# A nanobody against a helix-turn-helix protein

How does a binder grip a surface that mixes greasy and charged groups? Aromatic rings and prolines favor a close nonpolar cover, while arginines are costly to bury without polar partners. Our target, a helix-turn-helix protein from Paracoccaceae, carries all of these in its loops.

Target: MIEYLDLTDATFEELCAHFGYTPKGRPVSTKEAASMADVHPMTFEAYRARGEGPRFFQPPGTRRIWYAEVDVLRWLASGSKLNTSEAAA

Starting nanobody: QVQLQESGGGLVQAGGSLRLSCAASGNTDSILEMGWYRQAPGKEREFVASIFWGGEADYADSVKGRFTISRDNAKNTVYLQMNSLKPEDTAVYYCAVWVSGGYGYGTNLGYWGQGTQVTVSS

Folding the sequences together gives this model.
């Protein structure tokens, strides 16, 4: 049992186990990434606008934003806090 | 390492149609996004359309309703169907693909074709 959690070197499989996440085997949208973080998509978009969210993929000139599953989980694991006041709004 | 081969450009009268193709070869399993950009003489390159490997497409406002992007993942080929062409669509059209750097690493590795000329006469 892990009372003090350090996921710095966790594998993708270990991150999935920790967060109870079943991999889709593909990149995820902003809506899906927000669901993984248990926040509204607008809150997640605000994180991205402030540079506080996980790494993302955006081709130049497009509106498309996609995330790798591992990047979302590592962001959650890194202690990047979800702002609980925004989640409560 | 991805190599791109564009085809389908040419001269067409206003109101006409063209279909552009771009075949990708090499390490194609990592391709996430395929798209089209264009550059008219004396102007900056602009986004036209792109399509995600799962099928979701995005379009510049200036081409919505007239252009349709599609892809054949078995052939690693992206298509741009251009209908109701206007003289302002005249440009060199560039194919672009964007690849994952493994585990979805956020550094976008983009590859560009050499371009194909589309000329729409009035």
């Amino acid at each position: 049992m892990i009372e003090y959690l350090d996921l710095t070197d966790a594998t993708f499989e270990e991150l999935c186990a920790h967060f109870g996440y079943t991999p889709k085997g593909r990149p995820v949208s902003t809506k899906e990434a927000a669901s993984m973080a248990d926040v509204h998509p607008m809150t997640f978009e605000a994180y991205r606008a402030r540079g506080e969210g996980p790494r993302f993929f955006q081709p130049p000139g497009t509106r498309r934003i996609w995330y790798a599953e591992v990047d979302v989980l590592r962001w959650l694991a890194s202690g990047s806090k979800l702002n609980t006041s925004e989640a409560a709004a | 390492q991805v190599q791109l081969q564009e085809s389908g450009g040419g001269l067409v009268q206003a109101g006409g149609s063209l279909r552009l193709s771009c075949a990708a070869s090499g390490n194609t399993d990592s391709i996430l996004e395929m798209g089209w950009y264009r550059q008219a003489p004396g102007k900056e390159r602009e986004f036209v359309a792109s399509i995600f490997w799962g099928g979701e497409a995005d379009y510049a406002d200036s081409v919505k309703g007239r252009f349709t992007i599609s892809r054949d993942n078995a052939k690693n080929t992206v298509y741009l169907q251009m209908n109701s062409l206007k003289p302002e669509d005249t440009a060199v059209y560039y194919c672009a693909v964007w690849v994952s750097g493994g585990y979805g690493y956020g550094t976008n590795l983009g590859y560009w074709g050499q371009g194909t000329q589309v000329t729409v006469s009035s």

The structures and binding effects that follow may be plausible, but all are computed, and none is measured. Numbering runs sequentially along each chain, not by an antibody scheme. Every change is made in the binder, on the best design so far, called the reference. The first reference is the starting nanobody, which has no reliable pose on the target.

## CDR2 and CDR3

What happens in trial 1, with S50→A in CDR2 and G104→K in CDR3?

Result: Predicted binding is reduced. A hydroxyl goes and a flexible glycine becomes a long cation, but neither design docks reliably, so contacts offer no explanation.

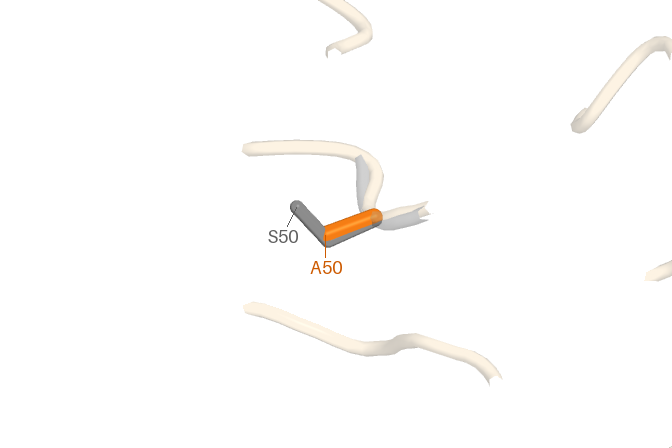
S50→A with no target residue near enough to draw; close-ups show old side chains in gray, new ones in orange and target residues in blue. Only one of the repeated predictions is pictured each time, with dashes for its possible hydrogen bonds; the text follows the consensus of the predictions, so the two can differ.

Trial 2 pairs A57→Q in CDR2 with W98→K in CDR3. What follows?

Result: The pair is computed to be unfavorable. Trading a broad ring for a charge may cost packing surface, though there is still no dependable pose to check.

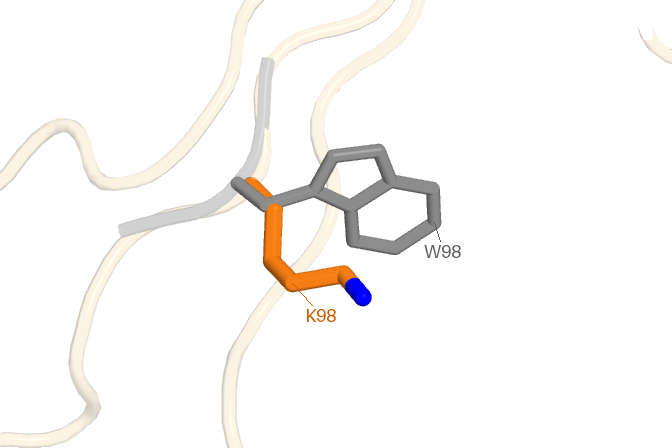
W98→K, with no target residue within drawing range.

And trial 3, with E56→D in CDR2 and G101→S in CDR3?

Result: Predicted binding is essentially unchanged. A shorter acid and an added hydroxyl leave the pose unresolved, and we keep the starting design.

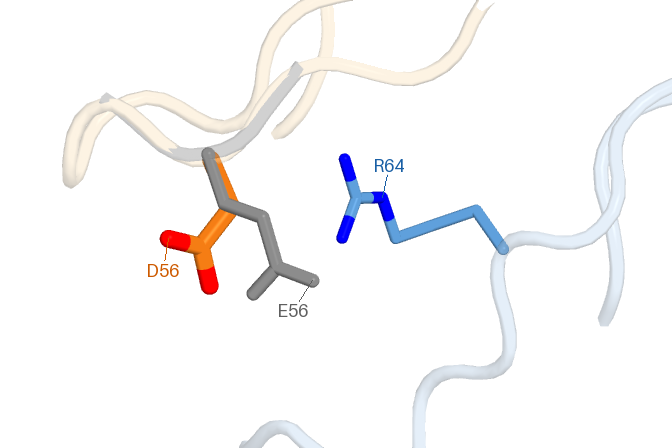
E56→D beside target R64.

## CDR1 and its neighboring loops

What do E33→F in CDR1 and D58→E in CDR2 do in trial 4?

Result: This variant is expected to be a stronger binder and becomes the reference. A credible pose appears, with F33 against target P59, T62 and W66. E58 rests on target T62 and hydrogen bonds to the backbone of target R63. A ring plausibly suits that largely nonpolar patch better than an acid, and glutamate reaches farther than aspartate, but we cannot divide the credit.

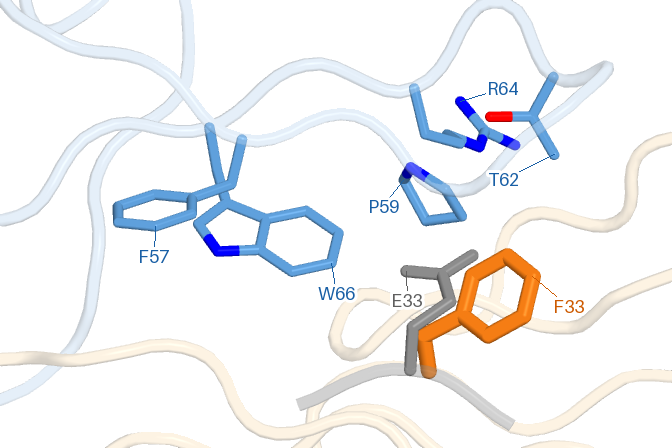
E33→F with target F57, P59, T62, R64 and W66.

Trial 5 puts two charges into CDR3, Y105→E and G106→R. How does it fare?

Result: Predicted binding is reduced, and the pose becomes uncertain. Y105 lies against target F12 in the reference, while G106 grazes target R55, F57 and A68. Losing the ring could hurt, as could forcing an arginine in beside another.

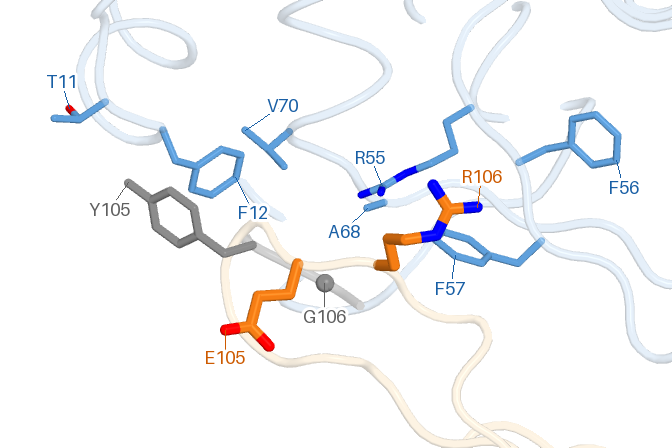
Y105→E and G106→R laid onto the reference pose, with target F12, R55, F57 and A68.

What of trial 6, combining F33→L, E58→V and, in CDR3, Y103→F?

Result: The combination is computed to be strongly unfavorable, and no reliable pose remains. Valine cannot make E58's side-chain hydrogen bond, leucine offers target W66 less surface, and Y103, which sits on target G25, loses its hydroxyl. Any of these may contribute.

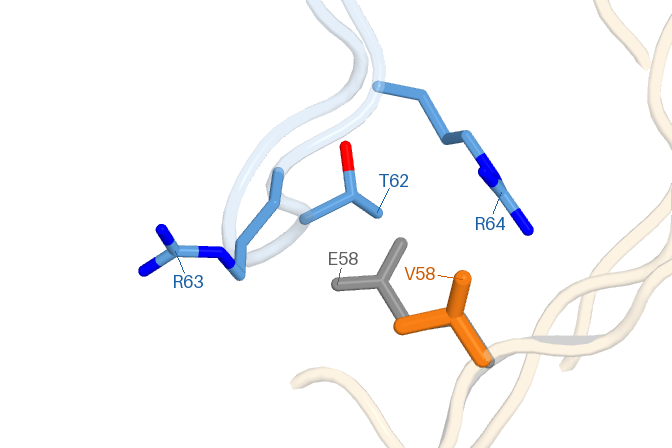
E58→V laid onto the reference pose, with target T62, R63 and R64.

Trial 7 tries F52→M in CDR2 and N108→F in CDR3. What is the effect?

Result: Predicted binding is about the same, so the reference stays. M52 keeps F52's contact with target W66 but loses target R64. F108 gives up a hydrogen bond to target W66 while extending its packing to target P27 and A68. Gains and losses may cancel.

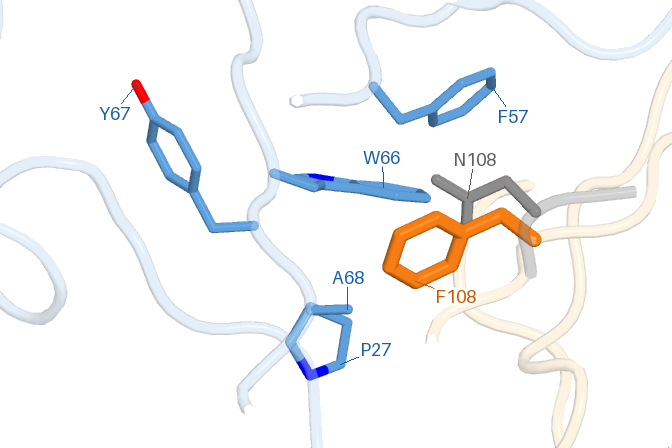
N108→F with target P27, F57, W66 and A68.

How about trial 8, with F33→I, F52→N and E56→D?

Result: Predicted binding is improved, and all three carry forward. The pose shifts. I33 keeps target P59 and W66, exchanging T62 for F57. N52 leaves target R64 and W66 for P27, and D56 settles on target W66. Binder L32 also moves from target W66 to F57 and A68. Smaller side chains may let the loops seat differently, though no single change is isolated.

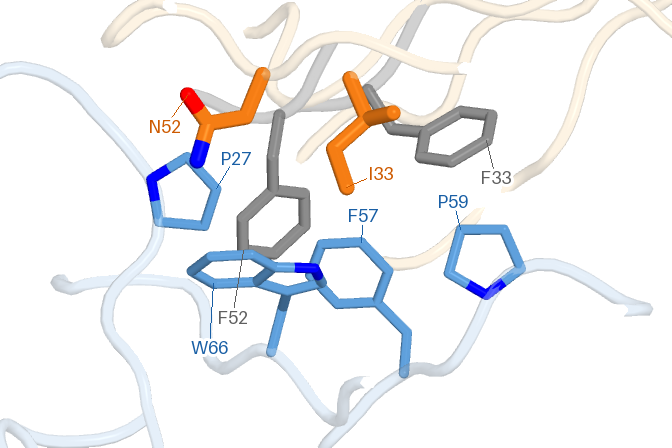
F33→I and F52→N with target P27, F57, P59 and W66.

What comes of I33→T and, in CDR2, G54→Q in trial 9?

Result: We expect a much weaker binder, in a different pose. T33 abandons target F57, P59 and W66 for G25, R26 and a hydrogen bond to the K24 backbone. Q54 finds no lasting partner, where glycine brushes target R26. Threonine branches like isoleucine, but is perhaps too small and polar for the original patch.

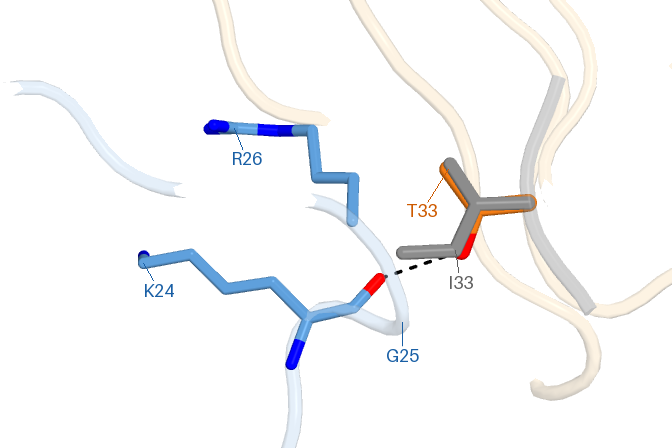
I33→T with target K24, G25 and R26.

## Around binder position 58

Trial 10 makes two CDR2 changes, N52→Y and E58→R. What happens?

Result: Predicted binding is sharply reduced, with no trustworthy pose. In the reference, E58 lies along target T62 and R64 and bonds to the R63 backbone, so an arginine here probably meets repulsion. Tyrosine may also crowd target P27, which N52 touches.

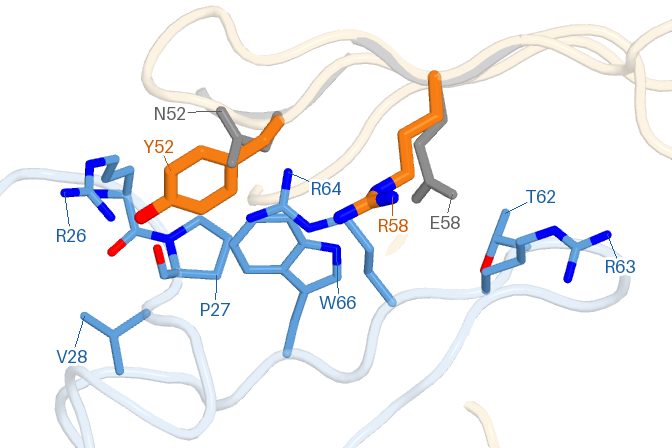
N52→Y and E58→R laid onto the reference pose, with target P27, T62, R63 and R64.

What about E58→W with Y105→D in trial 11?

Result: These changes are computed to be highly unfavorable, and docking is uncertain. Tryptophan replaces a slim hydrogen-bond acceptor with a bulky ring. Y105 only skims target R55 in this reference, which casts suspicion on position 58 without settling the matter.

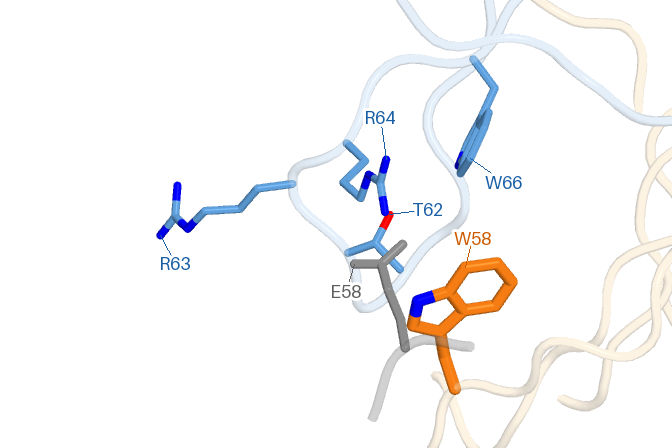
E58→W with target T62, R63, R64 and W66.

Trial 12 introduces two tyrosines, E58→Y and N108→Y. Where does that lead?

Result: The variant is expected to be a far weaker binder and has no settled pose. It loses the acid beside the target arginines, along with the amide of N108, which in the reference touches target F57 and bonds to the target F56 backbone.

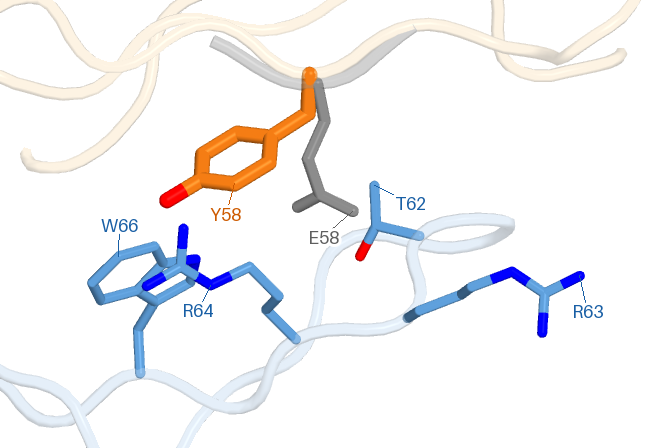
E58→Y laid onto the reference pose, with target T62, R63, R64 and W66.

And if trial 13 combines E58→D with G106→P?

Result: Predicted binding is greatly reduced. D58 retains the charge but only grazes target R64, losing target T62 and the backbone bond, which suggests that reach matters. P106 loses glycine's light touch on target R55 and may distort CDR3. Binder I33 also slips off target P59.

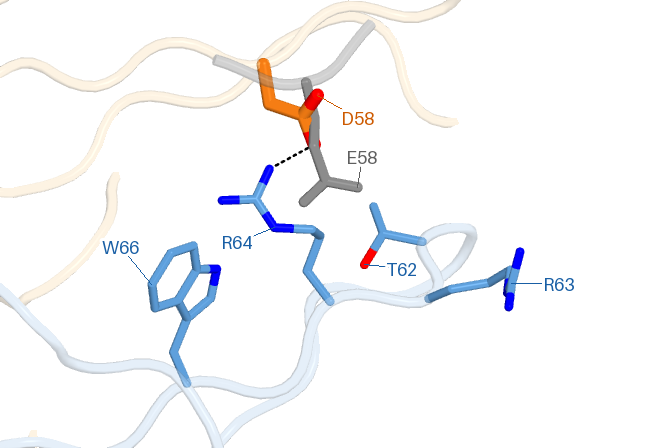
E58→D with target T62, R63, R64 and W66.

## Binder position 32 and the CDR3 flanks

What does trial 14 give, with L32→I in CDR1, N52→D and N108→Y?

Result: Predicted binding is roughly unchanged, and the reference stands. In a shifted pose, I32 keeps target P27 but loses F57 and A68, while Y108 covers all three. D52 trades target P27 for a salt bridge with R64. Since Y108 is tolerated here, E58→Y looks the likelier cause in trial 12.

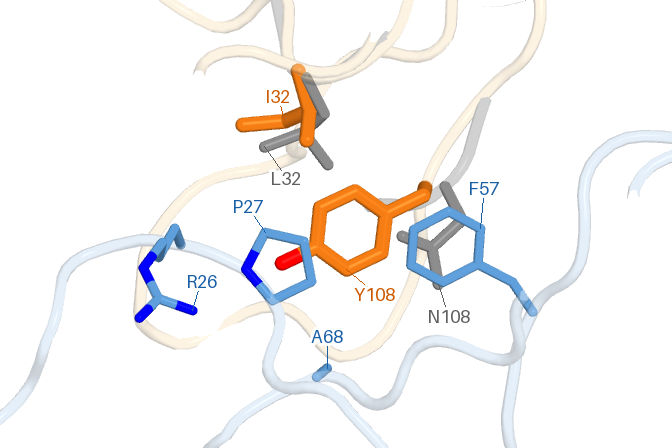
L32→I and N108→Y with target R26, P27, F57 and A68.

Trial 15 pairs L32→V with V99→S in CDR3. What do we get?

Result: The pair is computed to be strongly favorable, giving a new reference. V32 holds target P27 and F57 but releases A68, and binder W53 gains target P27. S99 brushes target F57, where V99 has no steady partner. A shorter residue at 32 may allow a closer fit, but these modest differences hardly explain so large a gain.

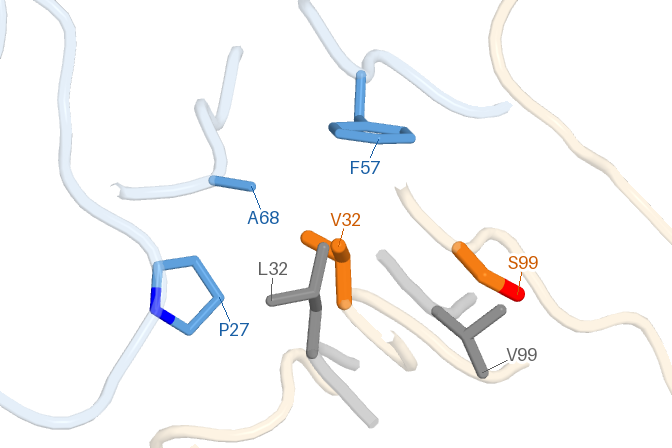
L32→V and V99→S with target P27, F57 and A68.

What happens when trial 16 reverses one change, S99→V, and adds L109→V in CDR3?

Result: Predicted binding is improved, and both are kept. V99 skims target F57 as serine does, and V109 makes a faint new contact with target P60. Elsewhere, binder S100 and Y105 gain hydrogen bonds to target D71, while W98 leaves target P60. The benefit may come indirectly from a repositioned CDR3, and serine at 99 appears dispensable.

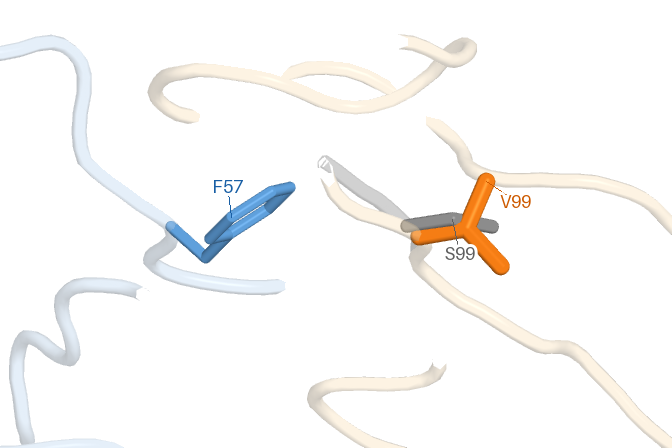
S99→V beside target F57.

## CDR2 and the target's arginine loop

How does trial 17 fare, with E58→Y and, in CDR3, T107→S?

Result: This design is expected to be a much weaker binder and lacks a reliable pose. In the reference, E58 bonds to the backbone at both target R63 and R64, whereas T107 merely grazes target Q58 and P60. Losing the glutamate is the more plausible cause.

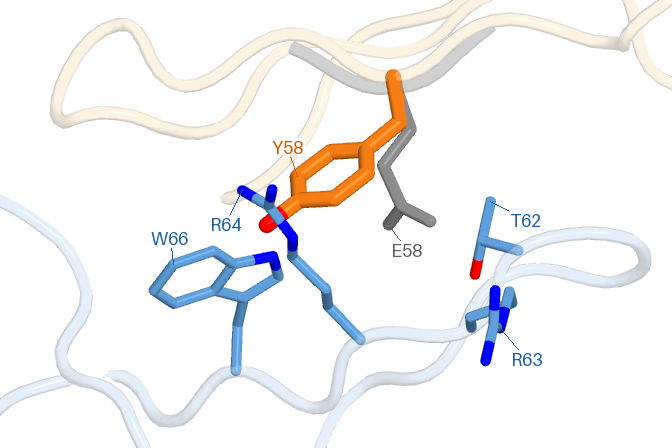
E58→Y laid onto the reference pose, with target T62, R63, R64 and W66.

What do D56→E and A57→L do in trial 18?

Result: Predicted binding is effectively unchanged, so the reference is retained. Either acid at 56 forms a salt bridge with target R64 and rests on target W66, and neither residue at 57 holds a target contact. E58 loses both backbone bonds, so these alone may not explain its apparent value.

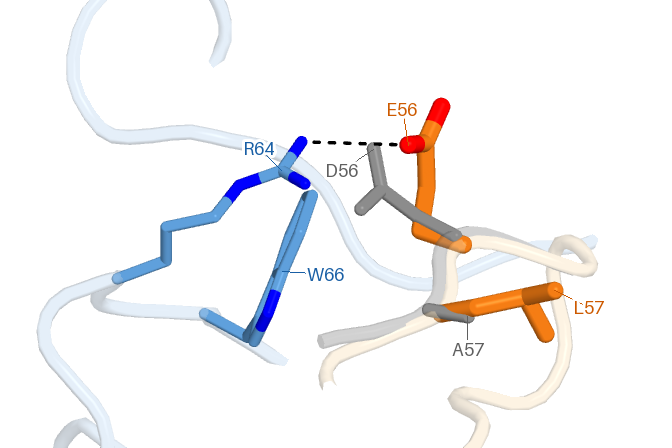
D56→E and A57→L with target R64 and W66.

## The whole interface

The best design comes from trial 16. It carries L32→V, E33→I, F52→N, E56→D, D58→E and L109→V, has a confidently modelled interface, and is expected to be a far stronger binder than the start.

Final nanobody: QVQLQESGGGLVQAGGSLRLSCAASGNTDSIVIMGWYRQAPGKEREFVASINWGGDAEYADSVKGRFTISRDNAKNTVYLQMNSLKPEDTAVYYCAVWVSGGYGYGTNVGYWGQGTQVTVSS

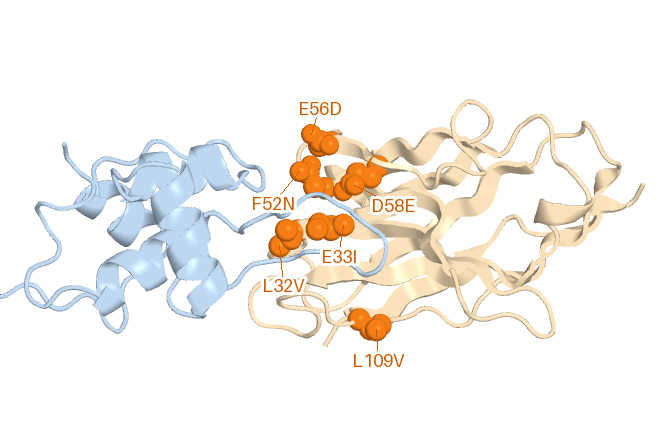
The final complex, with the target pale blue, the binder pale orange and side chains that differ from the start as orange spheres.

So what does this target want? The predictions favor nonpolar cover for its P27, F57, P59 and W66, supplied by compact V32 and I33 and aromatic W53 and W98, with a small N52 alongside. Binder framework residues Y37 and F47 meet the target's P60 to T62 stretch. Near target R63 and R64, the favored arrangement is either acid at binder position 56 and glutamate at 58. In CDR3, the hydroxyl-bearing S100 and Y105 bond to target D71, and G106 pairs backbone to backbone with target F56 and Q58.

Although changes are always tested in combination, the predictions argue against polar residues at binder position 33, lysine at 98, acids at 105, arginine or proline at 106 and, most consistently, replacing the glutamate at 58.